Mutating a nanobody against a helix-turn-helix protein

The target is a helix-turn-helix protein from Planctomycetota.

Target sequence: MENSRRFSDQIRDAVNASGMSRYALCKAIGLNQGAMSRFMSGKGGMSLENLDRLAELLGLSIVTKPNDEGSE

Starting nanobody, numbered sequentially along the chain: QVQLVESGGGLVQAGGSLRLSCAASGFIDSIRAMYWYRQAPGKEREWVAAINTRSGVERYADSVKGRFTISRDNAKNTVYLQMNSLKPEDTAVYYCNVNAQLSPSPPQFYWGQGTQVTVSA

Backbone model:
């Protein structure tokens, strides 16, 4: 299930699904390319400020999933 | 299920202006961001401009800043690209693209078929 992935992985998925190159994304939001590379490889985090800019550029929002399992 | 149709391309002299339109249909209320891209012959497609449908924030590639403006109509079903001070290097097929999300589904990206812009010296 796609929505069971970690939050950071969902952001990586959105970056990969966009039509923007990593270079264009970095230029658009003022993010260092090395920082983006480390984030995309899982070797580094992203500041909340940069995440805000990235999410705004990509049109992302946080949604809570309905509780679809009585399993808890 | 968003469909996009671009229009407004054509032949224009350097220094001139064109306005591109991209009409969206289908689940347009799910559109979160709208974009313009372009692809010149023999080159990779490149991002040109973006607008967030909630915040209204606009972003532009460096090559077009100050010359191009992205905007939306009041019905929010059409996005425009106003292109001023056009240069021959702006010659390309211009594509509309949107990010649409129907909660709880993942985001989906939809593309138009493109409209040709040719800028003569």
């Amino acid at each position: 299930m796609e929505n069971s992935r970690r939050f950071s992985d969902q952001i990586r998925d959105a970056v990969n699904a966009s039509g923007m190159s990593r270079y264009a994304l970095c230029k658009a939001i003022g993010l260092n390319q090395g920082a983006m590379s480390r984030f995309m490889s899982g070797k580094g985090g992203m500041s909340l400020e940069n995440l805000d800019r990235l999410a705004e550029l990509l049109g992302l929002s946080i949604v809570t999933k309905p509780n679809d399992e009585g399993s808890e | 299920q968003v469909q996009l149709v671009e229009s407004g391309g054509g032949l224009v002299q350097a220094g001139g202006s064109l306005r591109l339109s991209c009409a969206a249909s289908g689940f347009i209320d799910s559109i979160r961001a709208m974009y313009w891209y372009r692809q010149a012959p023999g080159k990779e497609r490149e991002w040109v401009a973006a607008i967030n449908t909630r915040s209204g924030v606009e972003r532009y590639a460096d090559s077009v800043k100050g010359r191009f403006t992205i905007s939306r109509d009041n019905a929010k079903n059409t996005v425009y690209l106003q292109m001023n001070s056009l240069k021959p290097e702006d010659t390309a097929v211009y594509y509309c693209n949107v990010n649409a999300q129907l909660s709880p589904s993942p985001p989906q990206f939809y593309w138009g078929q493109g409209t040709q812009v040719t800028v003569s010296a």

Every structure and every effect on binding described here is a computational prediction, not a measurement.

1. Do S55->P and F109->L together bring about stronger predicted binding than that of the starting design? No, predicted binding weakens. In the starting binder, S55 in CDR2 hydrogen-bonds to target E56, and F109 in CDR3 rests against target A17 and S18. The variant cannot be placed reliably on the target. Proline removes a hydroxyl and leucine an aromatic ring, so either loss could be responsible. Neither mutation is kept.

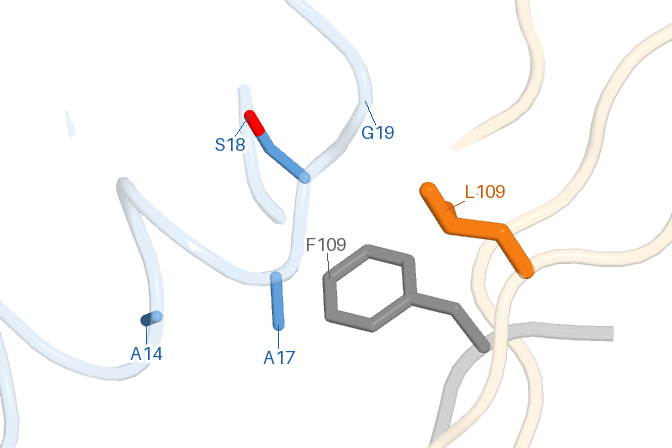
F109->L near target A14, A17, S18 and G19, with the old side chain gray, the new one orange and the target's residues blue. Each close-up shows one of several predicted models, with close polar atoms joined by dashes; the discussion ignores those that don't recur across predictions.

2. Is the binder predicted to bind the target better with S55->R? No, worse. Serine offers a short hydrogen bond to target E56, whereas the arginine variant has no dependable bound position. Arginine might seem a natural partner for glutamate, but its long side chain probably fits poorly where serine already reaches. S55 stays.

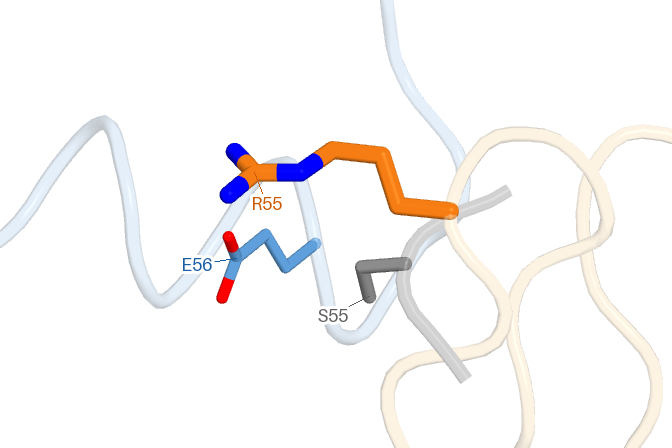
S55->R beside target E56.

3. Is modelled binding enhanced by the F109->D variant? No, it is greatly diminished. The ring that lies against target A17 and S18 gives way to a short acid, and no clear binding arrangement emerges. A likely reason is that a carboxylate is costly to take out of water, and neither target residue offers a positive charge in return. F109 stays.

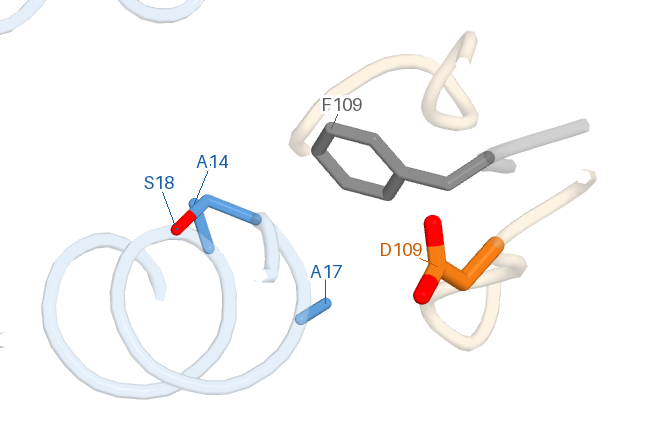
F109->D with target A14, A17 and S18.

4. Does P104->R bring about stronger computed binding than that of the best design so far? No, the two are about level. P104 in CDR3 has no lasting contact with the target, and arginine only grazes target N3 and K65. Such glancing contacts apparently add little, and the mutation is not kept.

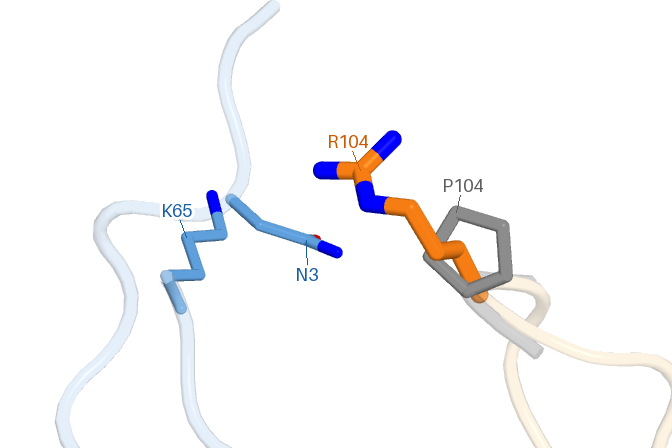
P104->R with target N3 and K65.

5. Is the binder expected to bind better with A33->W and S55->N? No, far worse. A33 in CDR1 sits at the edge of contact with target L57, L58 and G59, while binder S55 bonds to target E56. The variant's placement is uncertain. Tryptophan may be too bulky for the space, and asparagine may upset the serine's bond, but their effects cannot be separated. Both are dropped.

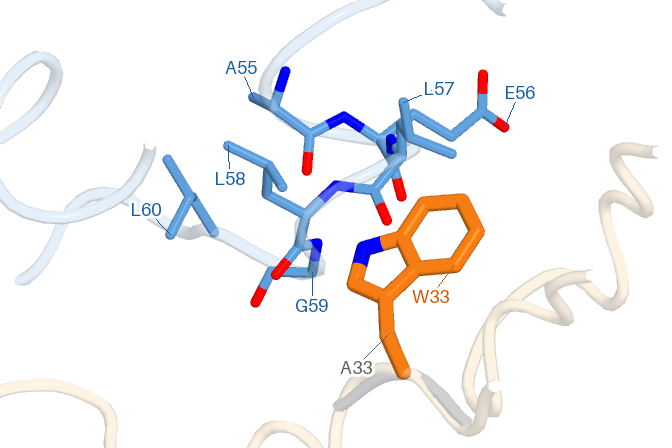
A33->W, with the variant laid onto the earlier design's pose, beside target A55 through L60.

6. Is predicted binding enhanced by the variant carrying P104->Y and F109->V? No, it is essentially unaltered. Tyrosine reaches target V63, K65 and P66, where proline has no steady partner. Valine keeps the contact with target S18 but loses A17. A gain at one CDR3 position may offset a loss at the other, or both effects may be small. The starting design remains the best design so far.

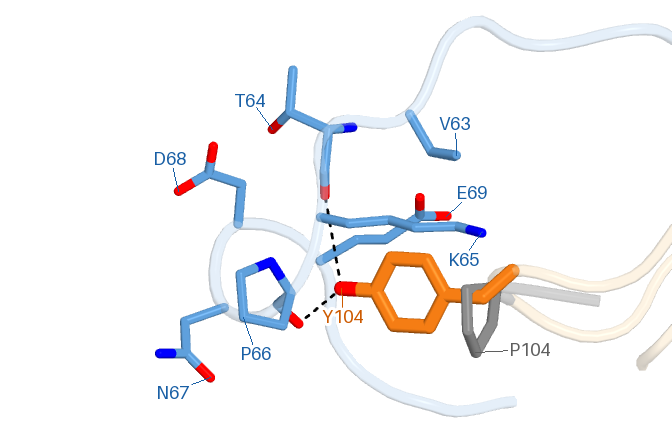
P104->Y alongside the target stretch from V63 to E69.

7. Does N52->Q bring about stronger modelled binding? No, it weakens sharply. N52 in CDR2 lies against target E56 and hydrogen-bonds to its backbone, while the glutamine variant has no convincing fit. Glutamine carries the same amide one carbon farther out, which suggests that this bond depends on exact reach. N52 stays.

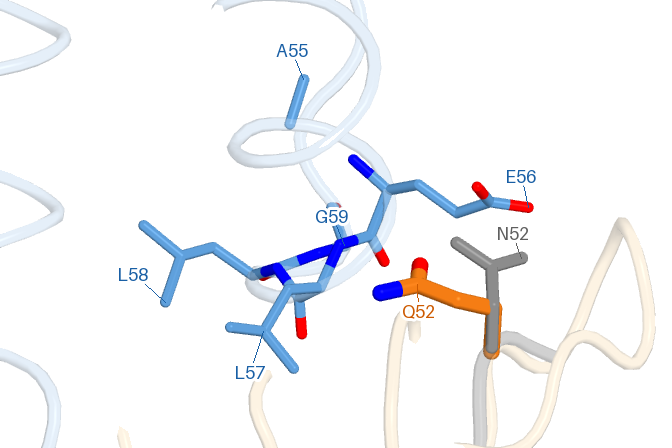
N52->Q, with the variant overlaid on the earlier design's pose, near target A55 through G59.

8. Is the binder predicted to bind better with F109->E? No, far worse. Phenylalanine covers target A17 and S18, and with glutamate the binder cannot be positioned with any assurance. The longer acid fares as badly as aspartate in step 3, so charge on this uncharged patch is a likelier problem than length. The mutation is discarded.

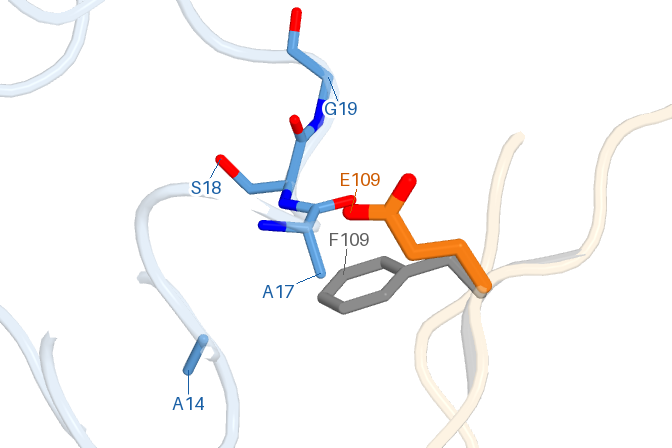
F109->E, with the variant set onto the earlier design's pose, near target A14, A17, S18 and G19.

9. Is computed binding enhanced by combining S55->P with N99->E? No, it is greatly diminished. Binder S55 bonds to target E56, and N99 in CDR3 bonds to the backbone of target L58. With both replaced, no trustworthy complex emerges. Neither new side chain normally donates a hydrogen bond, which may explain the loss, though the share of each is unknown. Neither is kept.

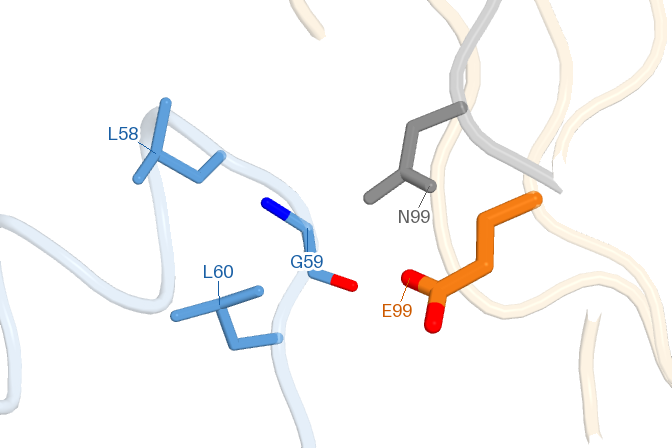
N99->E with target L58, G59 and L60.

10. Does S103->T bring about stronger predicted binding than that of the best design so far? No, it roughly matches it. Serine and threonine at this CDR3 position both just brush target V63. The added methyl group seems to find nothing useful to do, and S103 stays.

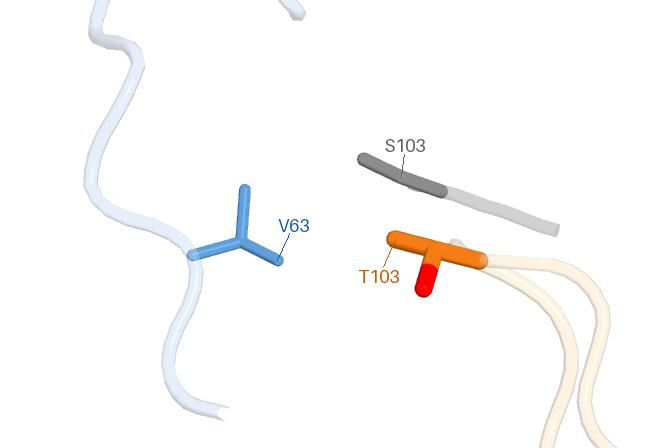
S103->T beside target V63.

11. Is the binder expected to bind better with N99->V and F109->L? No, worse. Valine's side chain cannot reproduce the asparagine's hydrogen bond to the backbone of target L58, and leucine lacks the flat ring that meets target A17 and S18. The variant's own contacts are too uncertain to read, and either mutation could account for the decline. Both are dropped.

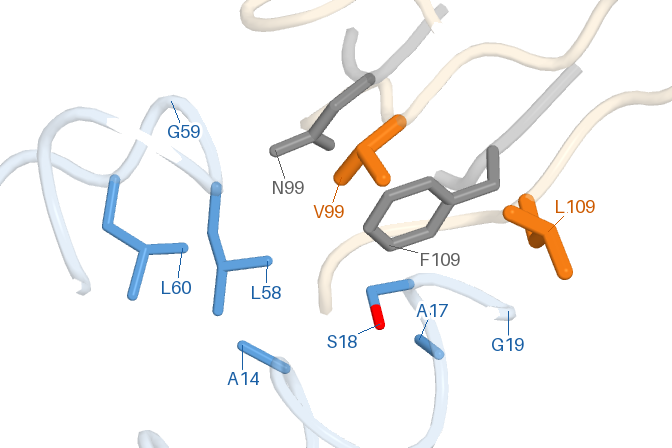
F109->L and N99->V with target A17, S18, L58 and nearby residues.

12. Is modelled binding enhanced by the variant with R32->S and A33->V? Yes, it is enhanced. In CDR1, R32 simply leans on target G59, whereas serine keeps that contact and adds a hydrogen bond to the G59 backbone. Valine, like alanine, skims target L57, L58 and G59, and it also just reaches E56. The new bond is a plausible cause, but neither mutation is tested alone. Both are carried forward in the new best design so far.

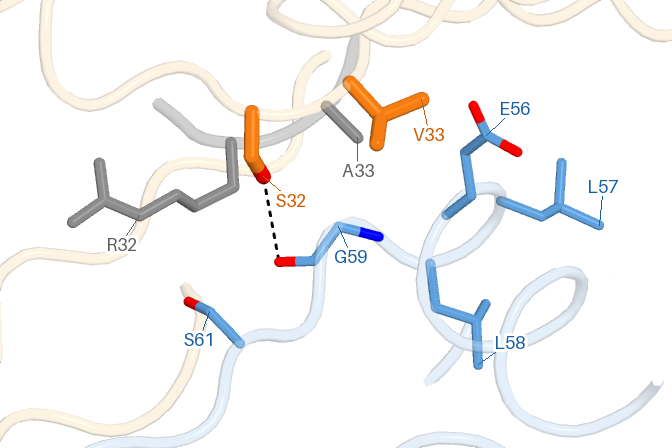
R32->S and A33->V with target E56 through G59 and S61.

13. Do V33->L and S55->R bring about stronger computed binding than that of this new design? No, it weakens sharply. Binder V33 lightly touches target E56 through G59 and binder S55 bonds to E56, but the variant has no reliable placement. S55->R is already unfavorable alone in step 2, and leucine may add crowding. V33 and S55 stay.

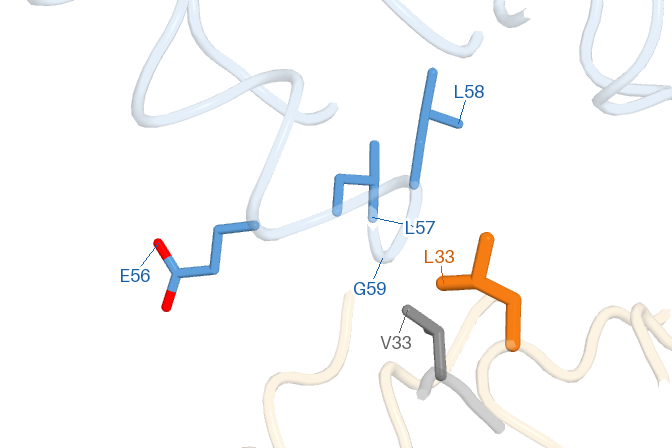
V33->L with target E56, L57, L58 and G59.

14. Is the binder predicted to bind better with Y35->G and R59->K? No, worse. Y35 in CDR1 hydrogen-bonds to the backbone of target L57, while glycine makes no lasting contact. In CDR2, lysine keeps the arginine's contact with target L57, but loses both its bond to the target A28 backbone and its close approach to the like-charged target R53. Elsewhere, binder V33 settles against target G59, and binder Y37 trades a backbone bond with target M20 for one with S18. The lost bonds probably outweigh the gains, and neither mutation is kept.

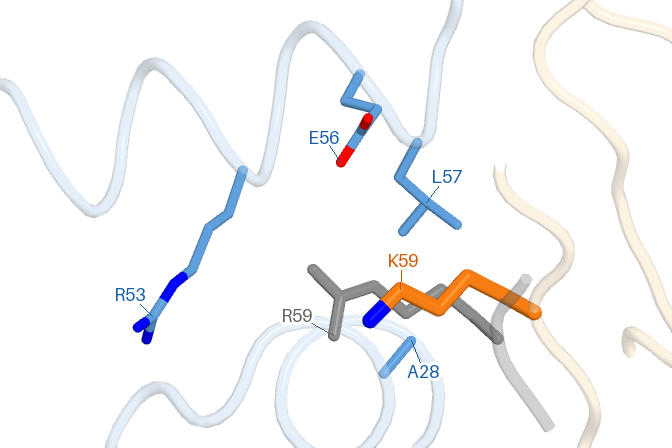
R59->K among target A28, R53, E56 and L57.

15. Is modelled binding enhanced by pairing N52->A with F109->L? No, it is greatly diminished. Alanine removes the amide that bonds to the backbone of target E56, leucine replaces the ring on target A17 and S18, and the bound arrangement becomes uncertain. This agrees with the sensitivity of binder position 52 in step 7, although leucine may contribute. Both are discarded.

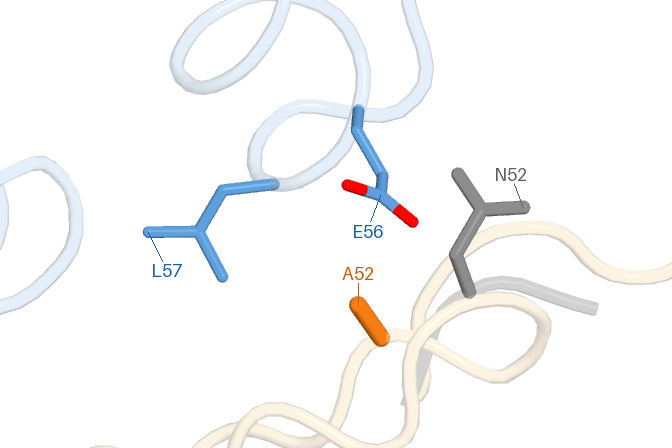
N52->A beside target E56 and L57.

16. Does F109->Y bring about stronger predicted binding than that of the best design so far? Yes, stronger binding is predicted. Tyrosine rests on target A17 and S18 just as phenylalanine does, preserving the ring and adding an uncharged hydroxyl. No new hydrogen bond appears, so the contacts do not explain the gain. Y109 joins S32 and V33 in the best design so far.

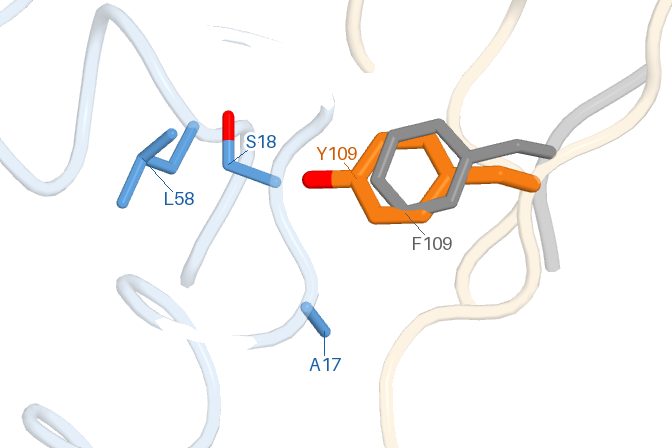
F109->Y with target A17, S18 and L58.

17. Is the binder expected to bind better with P104->F and Y109->E? No, far worse. Binder P104 has no steady partner, whereas Y109 covers target A17 and S18, and the variant finds no clear seat on the target. Given steps 3 and 8, the acid is the likelier cause, though a cost from phenylalanine is not excluded. Neither mutation is kept.

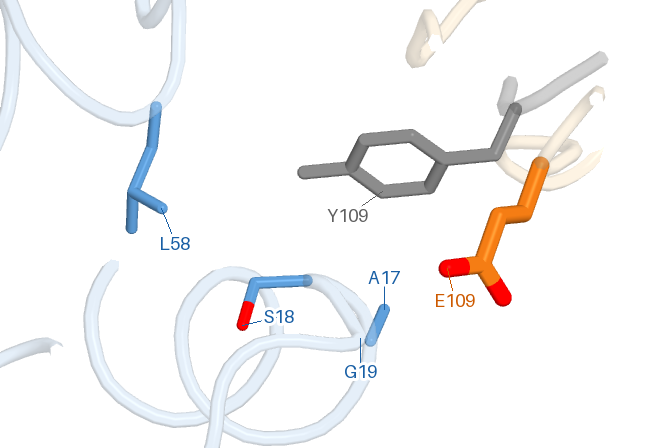
Y109->E with target A17, S18, G19 and L58.

18. Is computed binding enhanced by the P107->V variant? No, it is essentially unaltered. P107 in CDR3 only grazes target L60, and valine has no consistent contact at all. So faint a touch apparently costs little to lose. P107 stays.

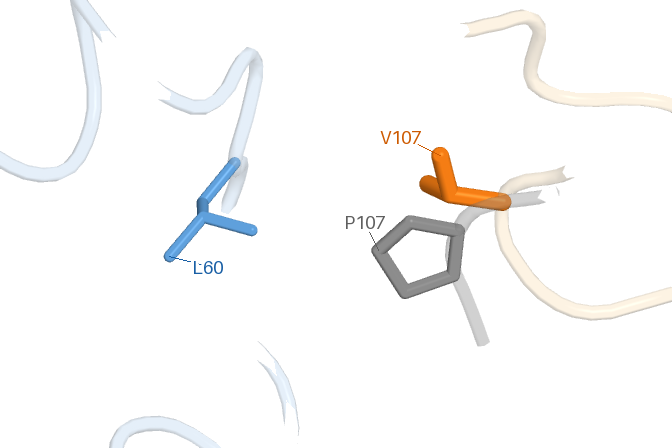
P107->V near target L60.

19. Do R59->W and S105->G bring about stronger predicted binding than that of the best design so far? Yes, predicted binding strengthens. Tryptophan gives up the arginine's bond to the target A28 backbone, but spreads across target A28, E56 and L57 and removes a positive charge near target R53. Neither serine nor glycine at CDR3 position 105 holds a target contact, though binder P107 now rests on target A14. Broader packing and less repulsion may explain the gain, but glycine could also help by letting the loop shift. Both mutations are kept.

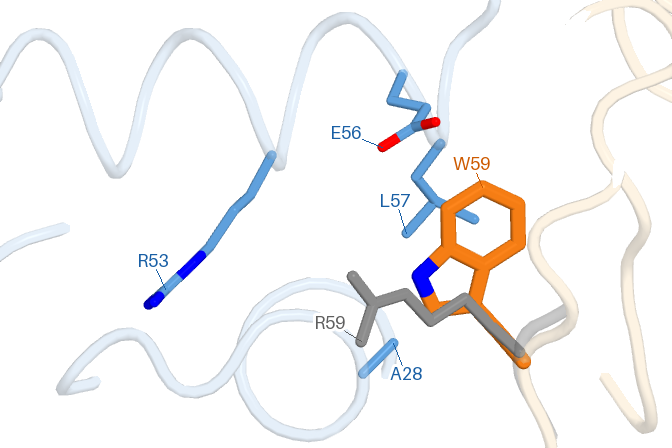
R59->W among target A28, R53, E56 and L57.

The best design overall carries R32->S, A33->V, R59->W, S105->G and F109->Y. It is predicted to bind far better than the starting design, and its interface is modelled with confidence.

Final sequence: QVQLVESGGGLVQAGGSLRLSCAASGFIDSISVMYWYRQAPGKEREWVAAINTRSGVEWYADSVKGRFTISRDNAKNTVYLQMNSLKPEDTAVYYCNVNAQLSPGPPQYYWGQGTQVTVSA

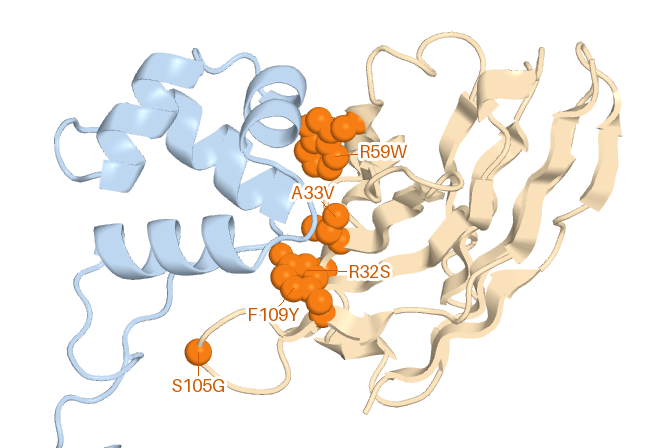
The whole final complex, with the target pale blue, the binder pale orange and the side chains that differ from the start as orange spheres.

The predictions favor a binder that hydrogen-bonds to the target's backbone from E56 to G59, where a helix runs into a loop. Binder N52, Y35, N99 and S32 bond to target E56, L57, L58 and G59 respectively, and binder S55 adds another bond to E56. These positions appear to need neutral polar side chains of suitable reach, with the clearest evidence at 52 and 55, where single mutations lower predicted binding.

Around those bonds, the predictions favor aromatic packing: tyrosine at binder position 109 against target A17 and S18, and tryptophan at 59, tested only with G105, against target A28, E56 and L57. Binder Y37 and W47 flank target M20, binder V57 meets target E56, and binder D62 forms a salt bridge with target K27, although no step tests these four.

Above all, the predictions argue against an acid at binder position 109 and against lengthening N52, and they also disfavor arginine at 55. From paired mutations only, they caution against residues larger than valine at 33 and against replacing Y35 or N99. The single mutations tried at 103, 104 and 107 leave predicted binding about where it is.